The target is the antitoxin Xre/MbcA/ParS-like toxin-binding domain-containing protein from Mycobacteriales.

Target sequence: MRDKGGRVAADDPLSAHRMKLLGEAFTQTQLAKLVGVSPSQTSRWTSGEERPSPSAAPALIDLEHVYARARLVWGSETARIWMESSNAFLAGARPLDVLRTEGPGRVLEALDAEMWGGAA

Starting binder sequence: SKELKELLNYLKTQSKEYLREYKETGDEKAFYYANYYAFLYRYYKSGGKNSKEQVEFYAELIEAMQ

A model of the two together, with the target as the first chain:
């Protein structure tokens, strides 16, 4: 029985937008590694020829959201450096590593602290 | 000034409330509203061409998501 009630996972109509924004700071090869796909896949996302699979879309979305919030605090280069660097608010972990292993929640909290002045 | 302080407080509150909505519901439009208000806050507090460009960017993105 080939009955699939599977909806196409919510098509990510913003994938090309996310690639364009992230491209301010990351290369296609870097993005592919961060999301766990091939550079040819990220190139097709950028061109709009293809959208991410359901398995890849969450990582791209989370990465874009974290980067977008980092841009509230810094320019594109500094935002990337912050995301790639050991961070005291994350107990010495790199934001990109926390993002990969735990999801975006703690990273977004760290960014809110930078934006709004921490404990205040 | 008092008017600026009130405006900044309003923008900060709106941004935080929209981010909370995003965290609770997953609504990505709320996430972009949160960013819109945060950049507008930064613009009124500190100015800058980059803040203004980001405000315009998120306003257009939100409108396109209608």

Every structure and outcome here is a prediction, and none rests on a binding measurement.

The first variant makes F31Y and Q54M in the starting binder, which serves as the template (the best design so far). Phe31, in helix 2, rests against target His65 and Arg69, while Gln54, in helix 3, only grazes target Arg71. The variant ranks far worse. Met54 reaches target Leu21 and Arg71, but Tyr31 keeps only His65, and binder Arg42 loses its hydrogen bond to the target's Arg71 backbone. The added hydroxyl may fit poorly, though either edit could be responsible.

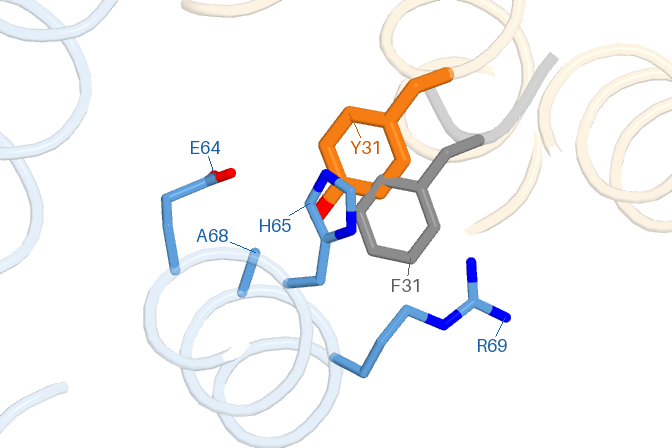
F31Y beside target Glu64, His65, Ala68 and Arg69, with the old side chain gray, the new one orange and target residues blue. In every panel, a dashed line is a polar contact in that particular model; a bond that most other predictions lack is treated as absent in the text.

Next come K16V and E28L. Lys16, in helix 1, lies against target Trp116. Glu28, in helix 2, forms a salt bridge with target Arg18 and both touches and hydrogen-bonds to His65, despite the like charge of nearby Glu64. The calculation strongly disfavors the pair and finds no reliable binding arrangement. Leucine cannot replace those polar bonds, and valine may be too short to reach the tryptophan.

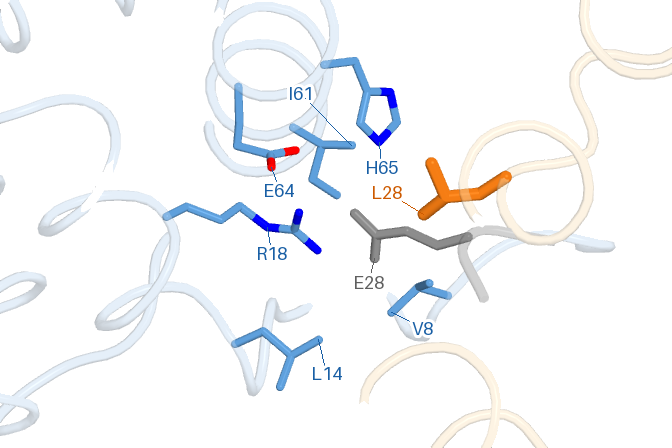
E28L with target Val8, Leu14, Arg18, Ile61, Glu64 and His65.

Y32E and R42A both alter helix 2. Tyr32 contacts target Leu14 and Glu64 and hydrogen-bonds to Arg18 and Glu64; Arg42 leans on target Leu72 and hydrogen-bonds to the backbone of Arg71 and Leu72. This variant ranks far worse, with its placement on the target uncertain. Alanine has no side chain capable of those backbone bonds, a plausible cost, although the glutamate may contribute.

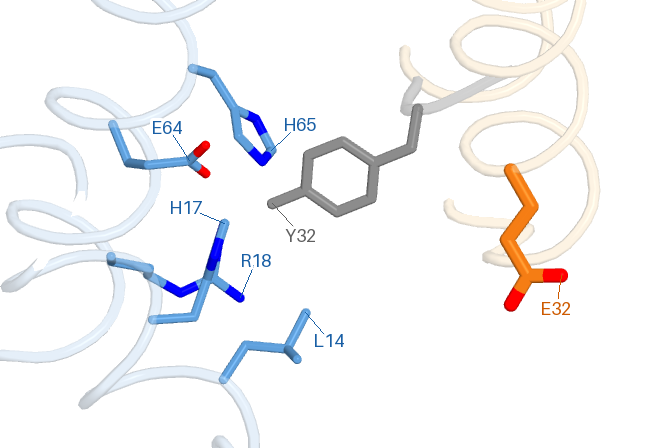
Y32E, laid onto the template's pose, with target Leu14, His17, Arg18, Glu64 and His65.

K12H replaces a helix 1 lysine that lies against target Trp116. The result ranks worse. His12 still touches the tryptophan, but binder Lys16 no longer does, and binder Arg42 loses its bond to the target's Arg71 backbone. Lysine's long, flexible chain may settle against the ring in a way that histidine cannot.

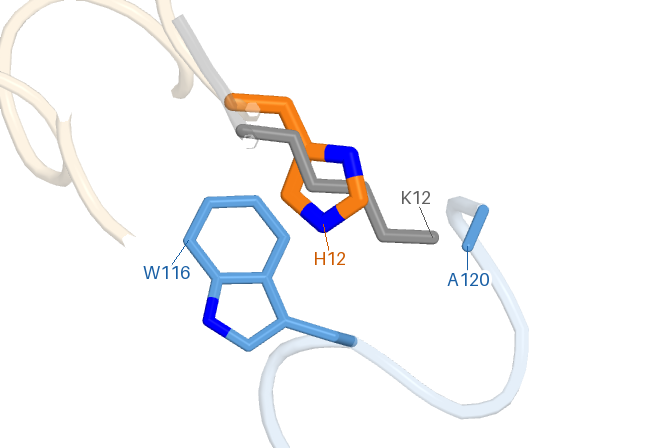
K12H near target Trp116 and Ala120.

K16E and F31R put charges where the template has Lys16 against target Trp116 and Phe31 against target His65 and Arg69. The combination is heavily disfavored. Glu16 makes no lasting contact. Arg31 keeps His65 and pairs with target Glu64, but sits near the positive Arg18. Binder Leu19 leaves target Arg69, and binder Tyr22 and Glu28 lose their hydrogen bonds to His65, so the new salt bridge seems poor compensation.

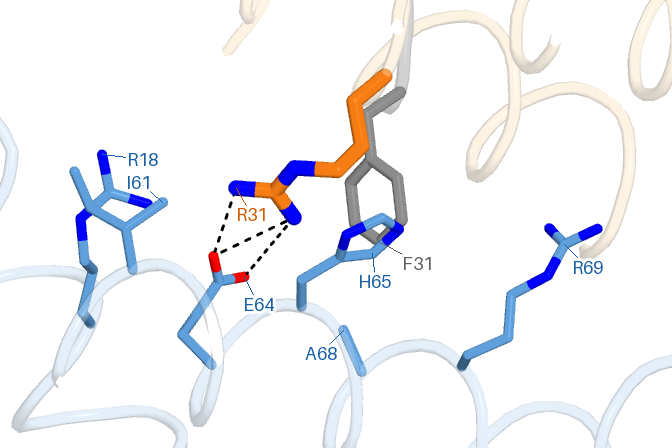
F31R among target Arg18, Ile61, Glu64, His65, Ala68 and Arg69.

E28D shortens the acid that engages target Arg18 and His65, while F57Y adds a hydroxyl to a helix 3 ring touching target His17. Together they rank far worse. The binder shifts: Asp28 pairs with target Arg7, and Tyr57 contacts target Leu14 and His17 and hydrogen-bonds to Arg18. Contacts form elsewhere too, but binder Leu19 and Tyr22 lose target Arg69 and His65. Either edit may have pulled the binder out of register.

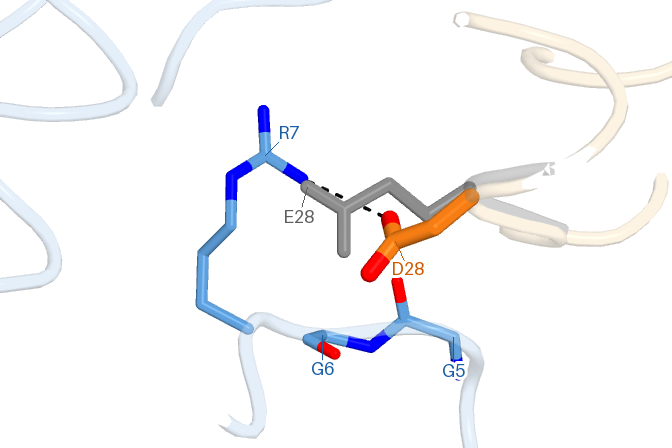
E28D near target Gly5, Gly6 and Arg7, with the old binder laid onto the new pose.

L19F and A64F introduce aromatic rings. Leu19, in helix 1, touches target Arg69, and Ala64, in helix 3, has no consistent target contact. The variant ranks better and becomes the template. Phe19 keeps Arg69 and extends to target Leu108 and Asp112, while Phe64 covers target Leu14 and His17. Both rings probably bury surface that the smaller residues left open, though their shares cannot be separated.

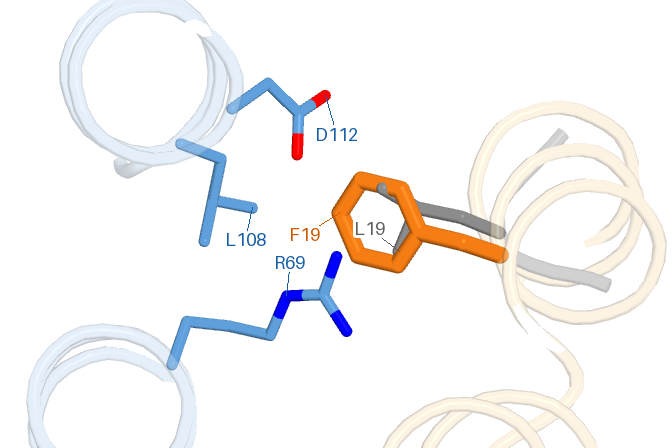
L19F with target Arg69, Leu108 and Asp112.

K12E reverses the charge beside target Trp116, and Y58W enlarges a helix 3 residue that just brushes target Leu21 and Ala68. The calculation strongly disfavors this variant. Glu12 still meets Trp116, and Trp58 sits more fully against Leu21 and Ala68, but binder Tyr32 loses its hold on target Arg18 and Glu64. Crowding by the larger ring is possible, as is a poor match between a negative charge and the face of Trp116.

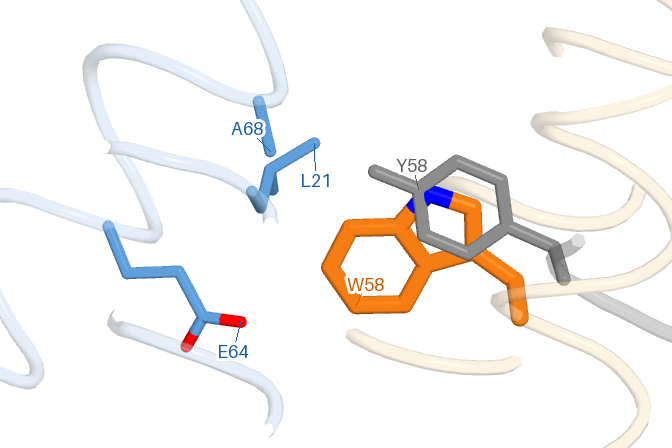
Y58W with target Leu21, Glu64 and Ala68.

K12Y and L61Y place tyrosines at the lysine on target Trp116 and at a helix 3 leucine on target His17. The ranking is far worse. Both contacts persist, and Tyr61 adds hydrogen bonds to target Glu64 and the Arg18 backbone. Binder Lys16 pairs with target Asp112 as Phe19 lets go of it. These contacts do not explain the drop, although losing Lys12 is again a suspect.

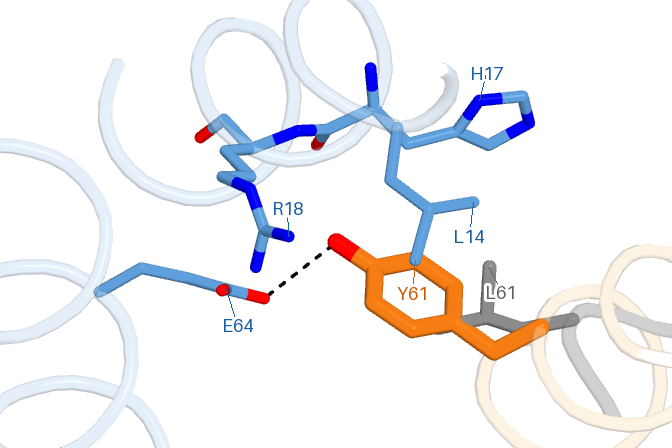
L61Y with target Leu14, His17, Arg18 and Glu64.

F39W enlarges a helix 2 ring that, in the current template, touches target Leu72. It is favored by the calculation and carried forward. Trp39 spans target Arg71 and Leu72, and binder Lys23 gains a salt bridge with target Asp112. The broader ring likely covers the leucine and the arginine's hydrocarbon stem more completely.

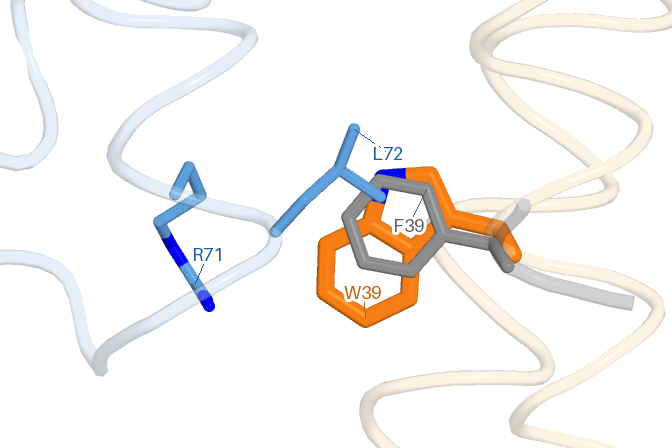
F39W beside target Arg71 and Leu72.

N35L replaces a helix 2 asparagine hydrogen-bonded to target Arg69, and F57S removes a ring that now only skims target His17, Lys20 and Leu21. The variant ranks about level, so the template stays. Leu35 nestles against target Ala68, Arg69 and Leu72, Ser57 makes no stable contact, and binder Arg42 stops leaning on Leu72. New nonpolar packing may offset the losses, or neither position may matter much.

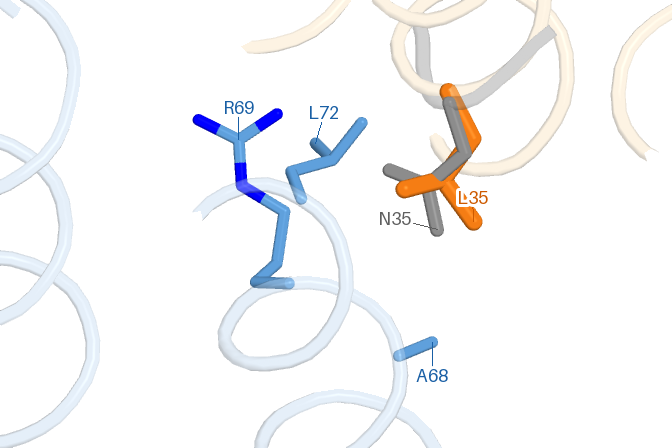
N35L with target Ala68, Arg69 and Leu72.

F19Y and Y22F add one hydroxyl to helix 1 and remove another. Phe19 contacts target Arg69, Leu108 and Asp112; Tyr22 touches and hydrogen-bonds to target His65. This pair ranks better, giving a new template. Tyr19 gives up Leu108 but hydrogen-bonds to Asp112, Phe22 keeps its ring on His65, and binder Asn35 gains contact with target Leu72. A charged carboxylate may reward a hydroxyl more than the histidine does, but neither edit is tested alone.

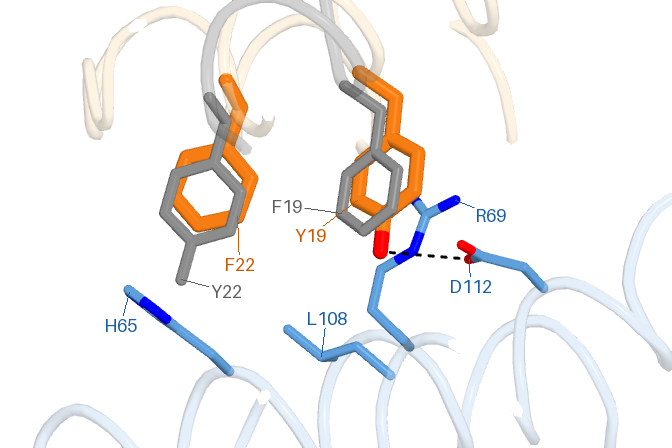
F19Y and Y22F with target His65, Arg69, Leu108 and Asp112.

Y32D removes the ring that contacts target Leu14 and Glu64 and hydrogen-bonds to Arg18 and Glu64. The ranking is essentially unchanged, and the edit is not kept. Asp32 merely grazes Leu14, while binder Glu28 trades its packing against target His65 for Leu14. Tyr32 thus appears dispensable here despite its contacts, which casts more suspicion on R42A in the earlier pair.

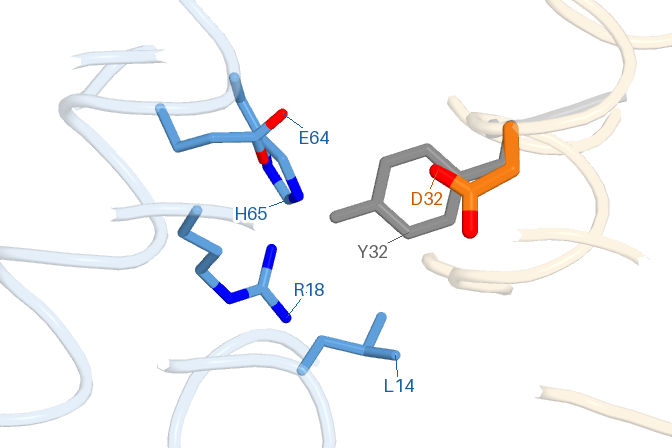
Y32D with target Leu14, Arg18, Glu64 and His65.

N35R and R42Q alter the asparagine on target Arg69 and Leu72, and the arginine that touches Leu72 and bonds to its backbone. The calculation shows no real preference, leaving the template in place. Arg35 pairs with target Glu64 and touches Ala68, apparently displacing binder Tyr32 and Phe31 from those respective partners. Gln42 preserves the backbone bond, suggesting that this position needs a hydrogen-bond donor more than a charge.

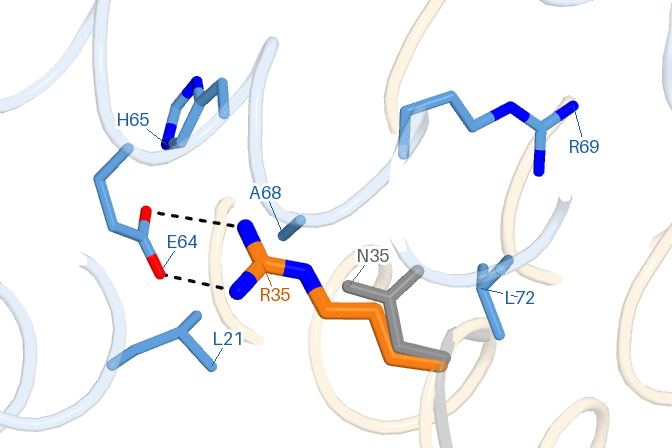
N35R among target Leu21, Glu64, His65, Ala68, Arg69 and Leu72.

E28D is combined with A38L. Glu28 engages target Arg18 and His65, and Ala38, in helix 2, fits against target Leu72 and Trp116. The variant ranks far worse. Asp28 retains the salt bridge and hydrogen bond but no longer packs against His65; Leu38 keeps alanine's partners, while binder Asn35 loses target Leu72. The shorter acid may strain to reach, or leucine may overfill a tight space.

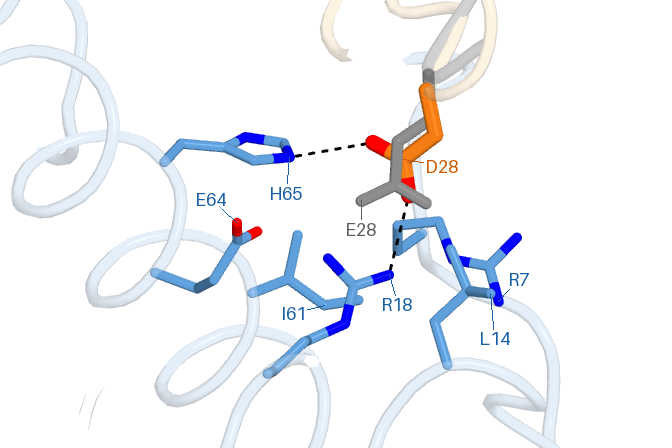
E28D with target Arg7, Leu14, Arg18, Ile61, Glu64 and His65.

F31T and F57H replace Phe31, which covers target His65, Ala68 and Arg69, and Phe57, which touches target His17 and Leu21. The calculation disfavors them. Thr31 scarcely reaches His65, and His57 keeps only His17. Binder Tyr19 also loses target Asp112, and Phe64 loses His17. Since an earlier variant tolerates serine at 57, removing the Phe31 ring is the likelier cause.

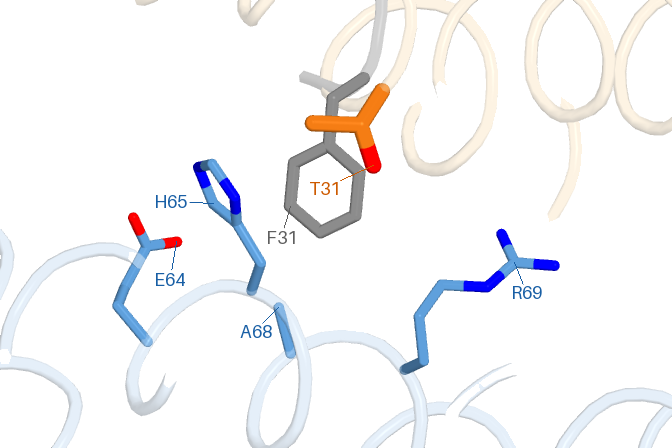
F31T with target Glu64, His65, Ala68 and Arg69.

The best design carries L19Y, Y22F, F39W and A64F. It ranks far better than the start, and its interface is predicted with confidence.

Final binder sequence: SKELKELLNYLKTQSKEYYREFKETGDEKAFYYANYYAWLYRYYKSGGKNSKEQVEFYAELIEFMQ

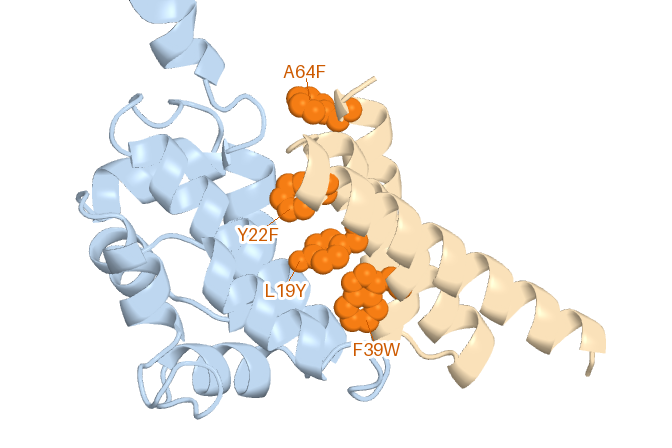
The final complex, with the target pale blue, the binder pale orange and side chains that differ from the start as orange spheres.

The predictions favor aromatic side chains spread across this target: binder Tyr19 at target Arg69 and Asp112, Phe22 at His65, Trp39 at Arg71 and Leu72, and Phe64 at Leu14 and His17. Of these, only Trp39 is shown to help on its own. They also favor keeping binder Phe31 over target His65, Ala68 and Arg69, the full length of Glu28 toward Arg18 and His65, Lys12 and Lys16 along Trp116, a small residue at 38, and a hydrogen-bond donor at 42 for the Leu72 backbone. Apart from Lys12, that evidence comes from paired edits.

Binder positions 32, 35 and 57 look more forgiving. The calculation argues against replacing Lys12, probably against shortening Glu28 or altering Phe31, and more tentatively against extra bulk at 38, 58 and 61. New salt bridges and hydrogen bonds do not by themselves improve the predicted fit, especially when established contacts give way.